Interviewer: The target is a DUF5659 domain-containing protein from Pseudomonadota: MKQNICTSDIVLAATLKVQGFQLDRIEKQGNRGIFHFPDVPRSTIQDFDLGKCLVEPAEFNNAIKALTTATRRII

The starting nanobody, numbered sequentially, is: QVQLQESGGGLVQAGGSLRLSCAASGSISHIELLTWYRQAPGKQREWVATMLDGMRPMYASSVEGRFTLSRDNAKNTVYLQMNSLKPEDTAVYYCNLDYNGDDYWGQGTQVTVSS

Computed backbone of the complex, before any changes:
Amino acid sequence: MKQNICTSDIVLAATLKVQGFQLDRIEKQGNRGIFHFPDVPRSTIQDFDLGKCLVEPAEFNNAIKALTTATRRII
Amino acid sequence: QVQLQESGGGLVQAGGSLRLSCAASGSISHIELLTWYRQAPGKQREWVATMLDGMRPMYASSVEGRFTLSRDNAKNTVYLQMNSLKPEDTAVYYCNLDYNGDDYWGQGTQVTVSS
């Protein structure tokens, strides 16, 4: 089963991004971003919550920085 | 090391079109986050458009519907197609690349829109 995910957790957002899930939009709440990912399998969220997601470290670090920077730059 | 080369600026009459290019070269595998800014004389630098890999491009309200971002991944190049240009669009346009947390700027390209 898939669901739309809306999260301010940059670690989850970066994980979803490096796994190839499409970021639909960034909703700005003050200086924080709320990241919207459509069509995320429930199993992906369960794996993240259980600490079972694996990511390539350099790609993950780049995703963290890109999401943070994009949030700061968009209006 | 990453270098950015902007091109495509020039003089155009109101209602015309220009396509700006921002080409990235050097130690770069892909364009993750690229932003266009512009600065007119005597004004603060203004956000124009942002491309984040895996997301629809975002535009400032002043240019939405007239400007379009696109990319050519094989050339590590982002394009800004500017249609229906107005004298108010006259500015130096800068591209900015955020890559692995490092911030890279082009030298700017002048766009002049005559009435």
């Amino acid at each position: 089963m898939k669901q739309n995910i809306c999260t301010s957790d940059i670690v989850l957002a970066a994980t979803l991004k490096v796994q190839g899930f499409q970021l639909d939009r960034i909703e700005k709440q003050g200086n924080r971003g709320i990241f919207h990912f459509p069509d995320v399998p429930r199993s992906t969220i369960q794996d993240f919550d259980l600490g079972k997601c694996l990511v390539e470290p350099a790609e993950f670090n780049n995703a963290i920085k890109a999401l943070t920077t994009a949030t700061r730059r968009i209006i | 090391q990453v270098q950015l080369q902007e091109s495509g600026g020039g003089l155009v009459q109101a209602g015309g079109s220009l396509r700006l290019s921002c080409a990235a070269s050097g130690s770069i595998s892909h364009i993750e986050l690229l932003t266009w800014y512009r600065q007119a004389p005597g004004k603060q630098r203004e956000w124009v458009a942002t491309m984040l890999d895996g997301m629809r491009p975002m535009y400032a309200s002043s240019v939405e519907g007239r400007f379009t971002l696109s990319r050519d991944n094989a050339k590590n190049t982002v394009y800004l197609q500017m249609n229906s240009l107005k004298p108010e669009d006259t500015a130096v346009y800068y591209c900015n690349l955020d890559y692995n947390g490092d911030d890279y700027w082009g030298q700017g390209t002048q766009v002049t829109v005559s009435s």

Where do they meet?

Designer: On a helical face of the target bearing Ala66, Thr69, Ala70, Arg73 and Ile74, together with helical Lys17 and a loop running into a strand, Phe21 to Ile26. All structures and binding effects here are computed, not measured. Each mutant is compared with the reference, the best design so far.

Interviewer: Is binding preserved with L33R and M55A together?

Designer: No, it's predicted to fall. The binder's Leu33, in CDR1, rests on the target's Ala66, Thr69 and Ala70, while Met55, in CDR2, covers Leu23, Arg25 and Ile26. The mutant can't be placed reliably. Either the added charge or the lost bulk could be responsible.

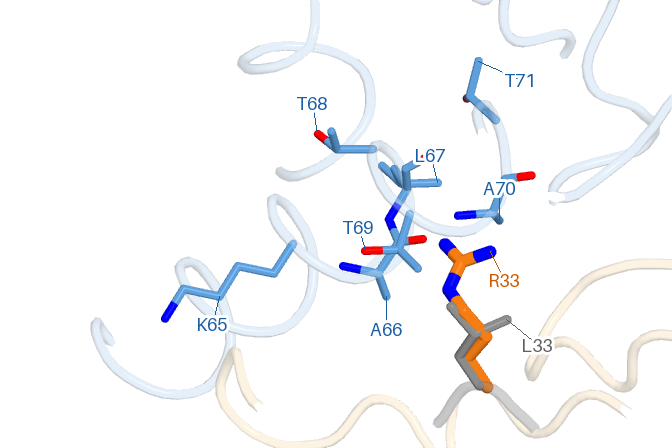
L33R overlaid on the earlier pose near Ala66, Thr69 and Ala70, with the old side chain gray, the new orange and target residues blue. Dashes in these pictures mark polar contacts in a single prediction; the discussion ignores those that don't recur across predictions.

Interviewer: Would you classify R56N as affinity-enhancing, affinity-reducing or neutral?

Designer: Neutral, as modelled. Arg56 in CDR2 forms a salt bridge with the target's Asp24, whereas asparagine only grazes Gln22, Leu23 and Asp24. The Asp53 hydrogen bond to target Lys17 and the Met55 contact with Arg25 also go, so that bridge seems dispensable. The reference stays.

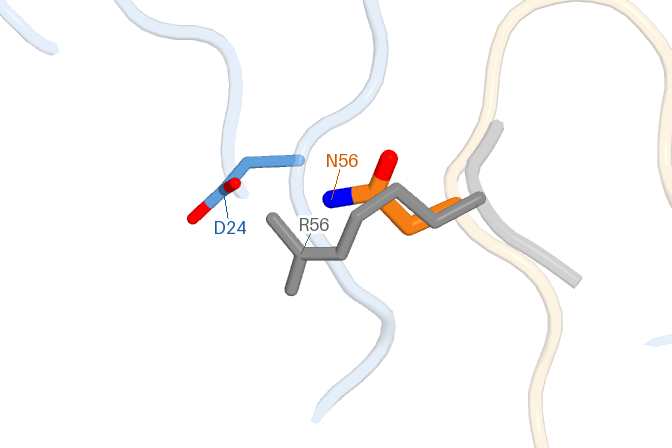
R56N beside target Asp24.

Interviewer: Is L33A a help, a hindrance or neither?

Designer: A predicted hindrance. No dependable pose emerges, but alanine is plausibly too short to cover the target's Ala66, Thr69 and Ala70 as leucine does.

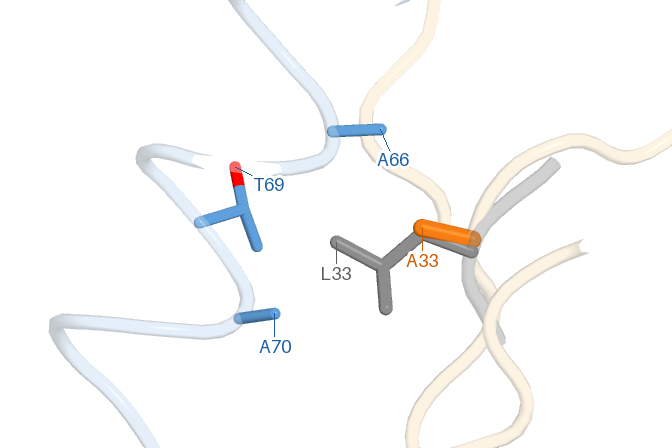
L33A with target Ala66, Thr69 and Ala70.

Interviewer: Before I order E32M with L52M, does the pair hurt binding?

Designer: No, it's predicted to be essentially neutral, and isn't kept. Glu32 in CDR1 pairs with the target's Lys17 and touches Ala66; methionine there finds no lasting partner. In CDR2, Met52 lies against Lys17 and Ala66 as leucine does, while Met55 loses Arg25. The two swaps' separate effects are unknown.

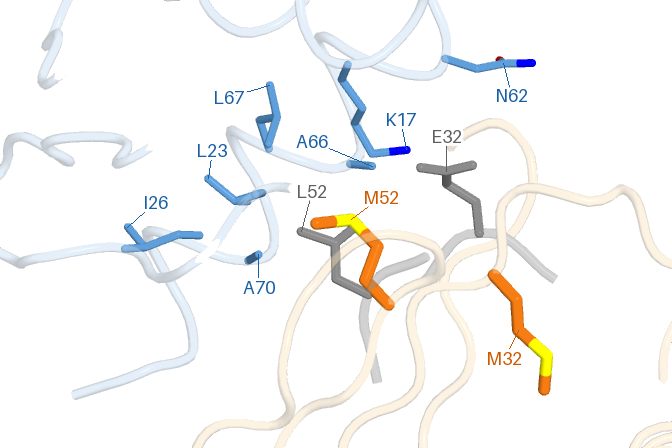
L52M and E32M around target Lys17 and Ala66.

Interviewer: Should I prioritize E32L?

Designer: No, predicted binding falls. Leucine can't reproduce the salt bridge to target Lys17, though the previous mutant tolerates that loss. With the pose uncertain, the contacts don't explain the difference.

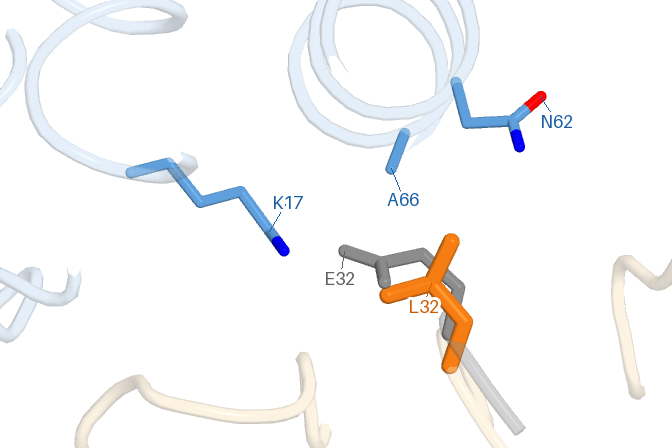
E32L near target Lys17, Asn62 and Ala66.

Interviewer: Is the effect of G101E positive, negative or null?

Designer: Null, by prediction, so the reference stands. Gly101 in CDR3 just brushes the target's Lys65. Glutamate might pair with that lysine, but the pose is too uncertain to tell.

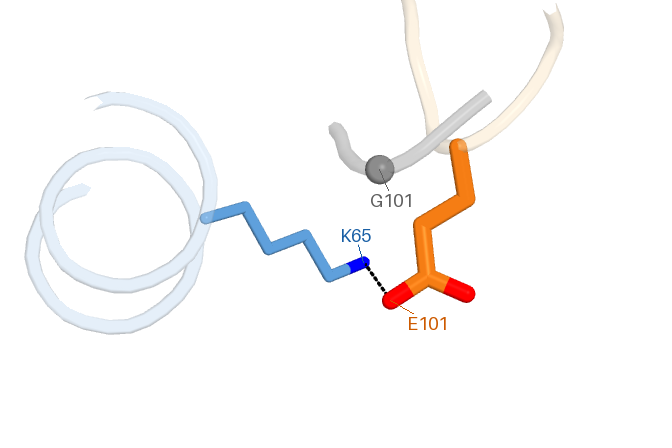
G101E beside target Lys65.

Interviewer: Does binding survive L33F with D98G?

Designer: It's predicted to weaken. The pair enlarges the side chain over the target's Ala66, Thr69 and Ala70 and removes the one with which Asp98, in CDR3, meets Thr69. The complex is poorly defined, and this mutant alone can't apportion blame.

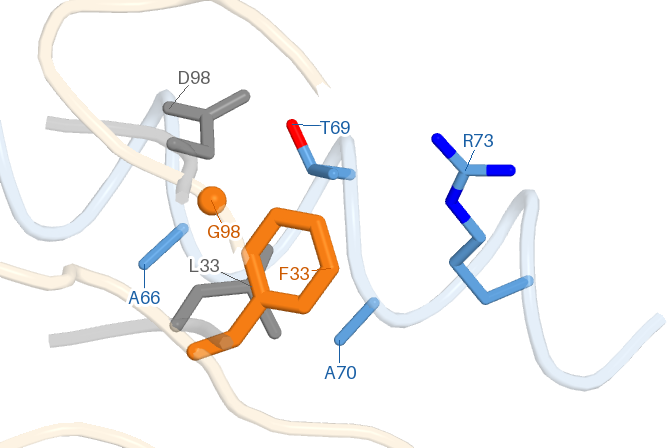
L33F and D98G with target Ala66, Thr69, Ala70 and Arg73.

Interviewer: How would you classify D98G by itself?

Designer: Neutral in the prediction, and not adopted. Glycine gives up the target's Thr69 and only skims Arg73, while Leu33 slips off Ala66. That points to Phe33, alone or in combination, as the previous mutant's problem.

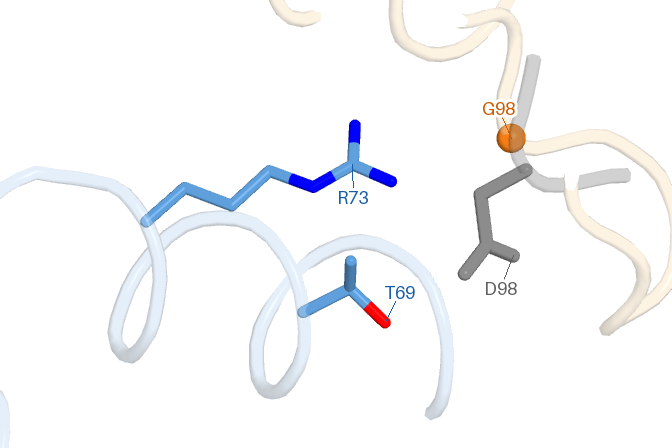
D98G near target Thr69 and Arg73.

Interviewer: What's your verdict on L52T?

Designer: A hindrance, as computed. Leu52 sits against the target's Lys17 and Ala66. The mutant has no trustworthy placement, but short, polar threonine probably can't supply the greasy reach that leucine and methionine share.

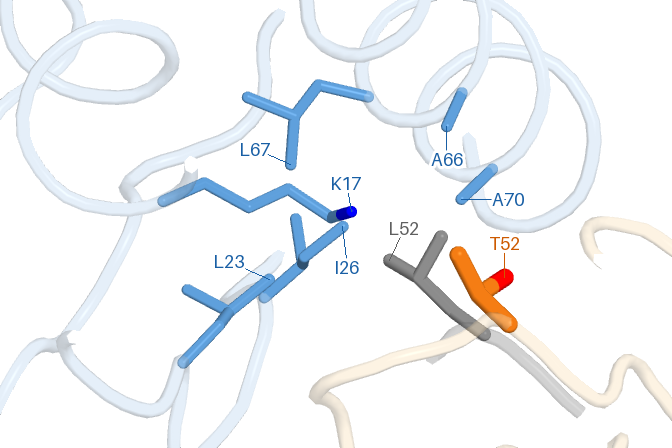
L52T among target Lys17, Leu23, Ile26 and Ala66.

Interviewer: Before L33P goes on the order sheet, does it hurt?

Designer: Yes, predicted binding suffers. The pose is unresolved; proline may both cover less of the target's Ala66, Thr69 and Ala70 and distort the CDR1 backbone.

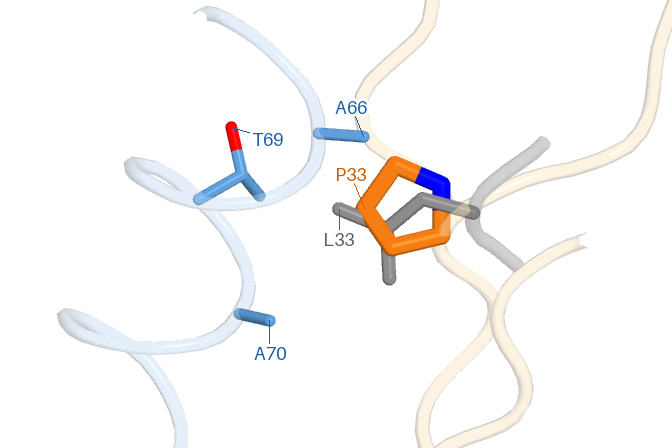
L33P facing target Ala66, Thr69 and Ala70.

Interviewer: Does N96Q deserve priority?

Designer: Yes, predicted binding rises, and this becomes the reference. Asn96 in CDR3 hydrogen-bonds to the target's Arg73. Glutamine, one carbon longer, keeps that bond and also nestles against the arginine, which may explain the gain. Framework Tyr37 now bonds to Arg73's backbone and Met58 reaches Arg25, although Thr35 loses its bond to Arg73, and Glu32 and Leu33 leave Ala66.

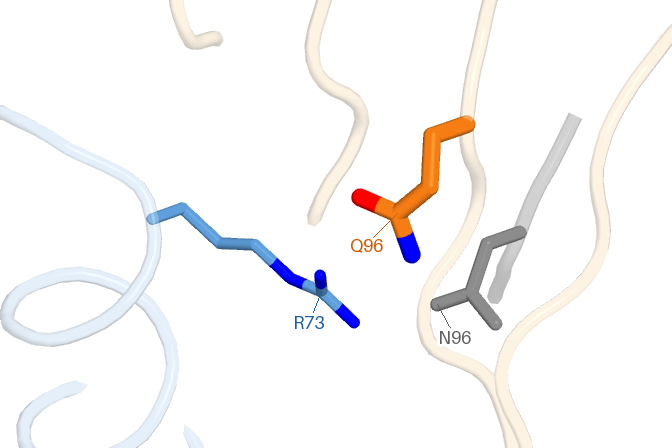
N96Q beside target Arg73.

Interviewer: On that reference, is L33F positive, negative or null?

Designer: Negative, the prediction says. Leu33 here touches the target's Thr69 and Ala70. The larger ring may not fit this arrangement, but there's no reliable pose to confirm that.

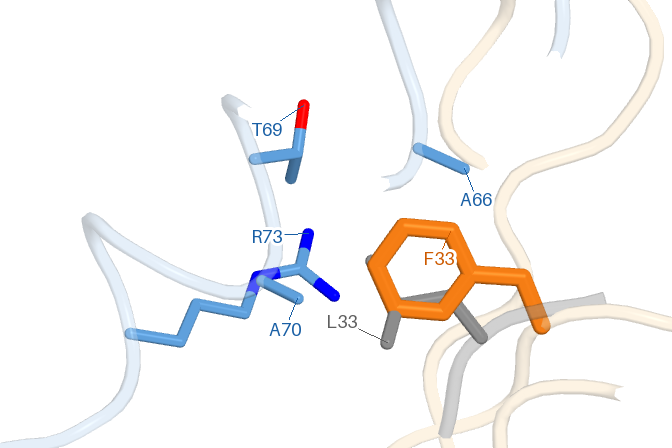
L33F with target Ala66, Thr69, Ala70 and Arg73.

Interviewer: Is binding preserved with D98A?

Designer: No, it's predicted to drop sharply, with no settled pose. In this reference Asp98 both touches the target's Thr69 and forms a salt bridge with Arg73. That bridge is absent from the starting design, which may be why glycine is tolerated there while alanine is so costly here.

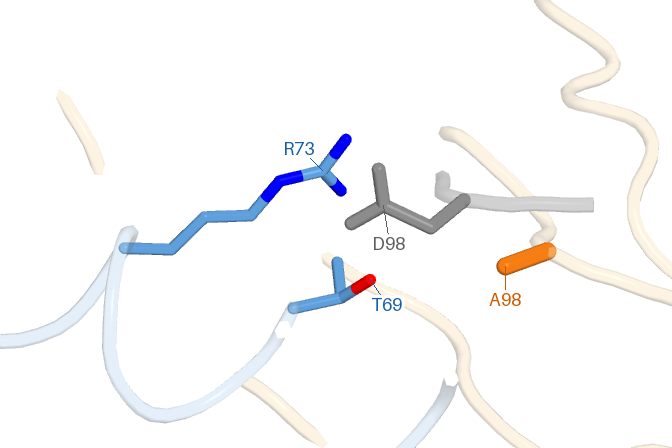
D98A near target Thr69 and Arg73.

Interviewer: How would you classify M58Q with D103E?

Designer: Affinity-enhancing, as modelled, and both carry forward. Met58 in CDR2 contacts the target's Arg25, Ile26 and Ile74. Glutamine keeps Arg25 and Ile74 and adds a hydrogen bond to Asp24's backbone, chemistry that suits a strand edge. In CDR3, Glu103 retains aspartate's salt bridge to Arg73, while Tyr37 loses its bond there. Neither swap can be credited alone.

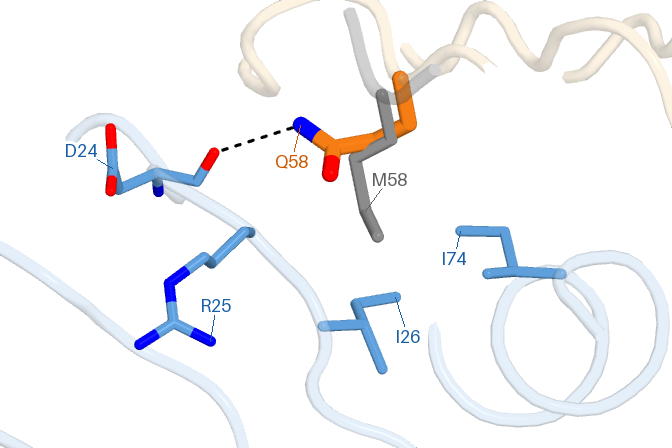
M58Q with target Asp24, Arg25, Ile26 and Ile74.

Interviewer: Is T50I a help, a hindrance or neither?

Designer: A predicted help, giving a new reference. Thr50 in CDR2 touches only the target's Ile74. Isoleucine extends to Ala70 and Arg73 too, probably burying more nonpolar surface on the helix. Gln58 shifts its bond from Asp24's backbone to Ile26's, Met55 gains Arg25, and framework Trp47 releases Ile75.

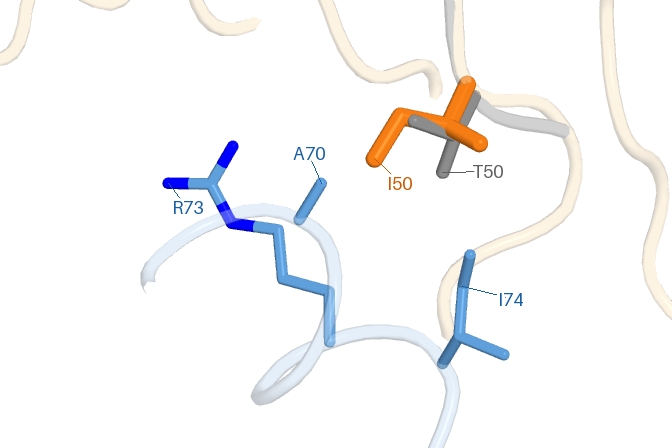
T50I against target Ala70, Arg73 and Ile74.

Interviewer: Before I order E32Q, does it hurt binding?

Designer: Yes, binding is expected to suffer. Glutamine has glutamate's shape without its charge, and the salt bridge to target Lys17 gives way to no persistent contact, although Trp47 gains Arg73. Charge seems useful in this reference, but the neutral mutant containing Met32 argues against a general requirement.

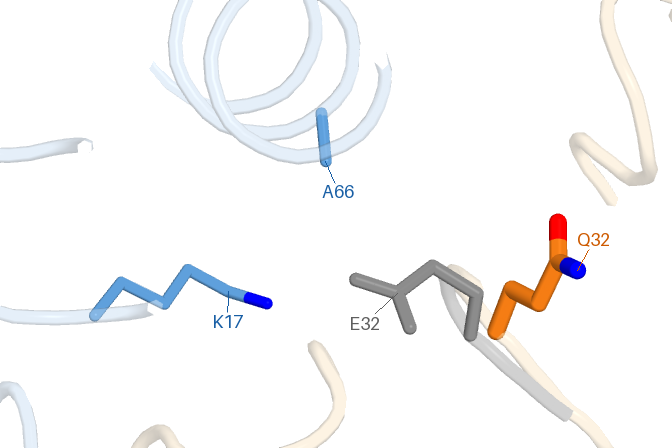
E32Q near target Lys17 and Ala66.

Interviewer: Should I prioritize L33F on the current reference?

Designer: Yes, predicted binding rises, and the swap is kept. Leu33 by now touches only the target's Thr69, whereas phenylalanine spans Ala66, Thr69 and Ala70. Leu52 regains Ala66, though Glu32 loses its Lys17 bridge and Ile50 leaves Ala70 and Arg73. Since L33F was last tried, M58Q, D103E and T50I have arrived, and they may seat the binder so the ring has room.

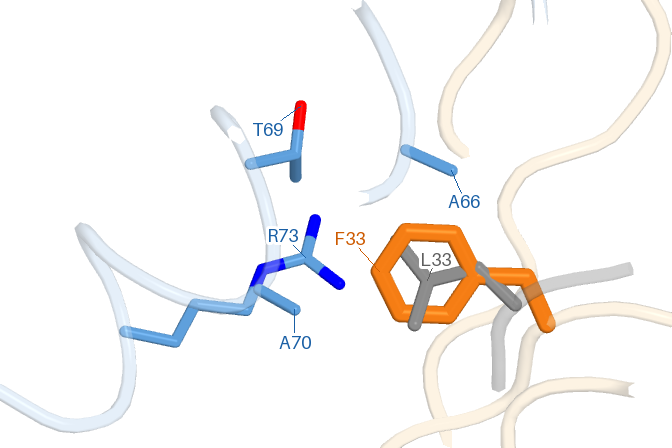
L33F beside target Ala66, Thr69, Ala70 and Arg73.

Interviewer: Which design is best overall?

Designer: That one, carrying L33F, T50I, M58Q, N96Q and D103E. It's predicted to bind far better than the start, with a confidently modelled interface: QVQLQESGGGLVQAGGSLRLSCAASGSISHIEFLTWYRQAPGKQREWVAIMLDGMRPQYASSVEGRFTLSRDNAKNTVYLQMNSLKPEDTAVYYCQLDYNGDEYWGQGTQVTVSS

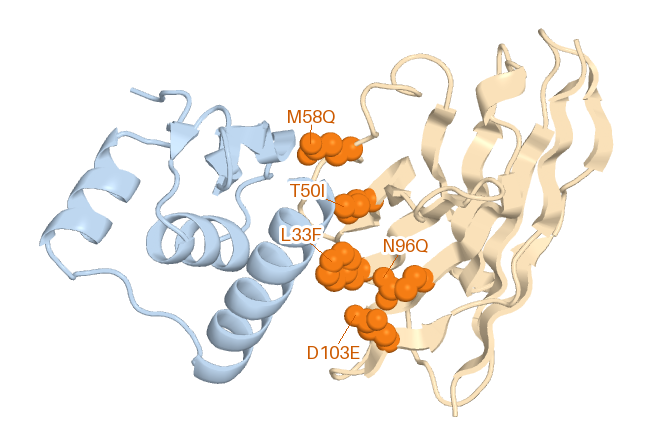
The final complex, target pale blue and binder pale orange, with side chains that differ from the start as orange spheres.

Interviewer: So what does this target want from a binder?

Designer: The predictions favor surrounding the target's Arg73 with acids and hydrogen-bonding groups. The binder's Asp98 and Glu103 supply salt bridges, while Gln96, Thr35 and Tyr37 hydrogen-bond to it and Trp47 bonds to its backbone.

Nearby they favor nonpolar cover: isoleucine at binder position 50 against Ile74, leucine or perhaps methionine at 52 against Lys17 and Ala66, and a sizeable hydrophobic residue at 33 over Ala66, Thr69 and Ala70. Along the loop and strand, the binder's Gly54 and Arg56 pair backbones with Leu23, Met55 covers Leu23 and Ile26, and Gln58 bonds to Ile26's backbone.

They disfavor alanine or proline at 33, threonine at 52, leucine or glutamine at 32, and removing Asp98 once it bridges to Arg73. Phenylalanine at 33 is favored only with the other swaps in place, so judge it in the design that will carry it.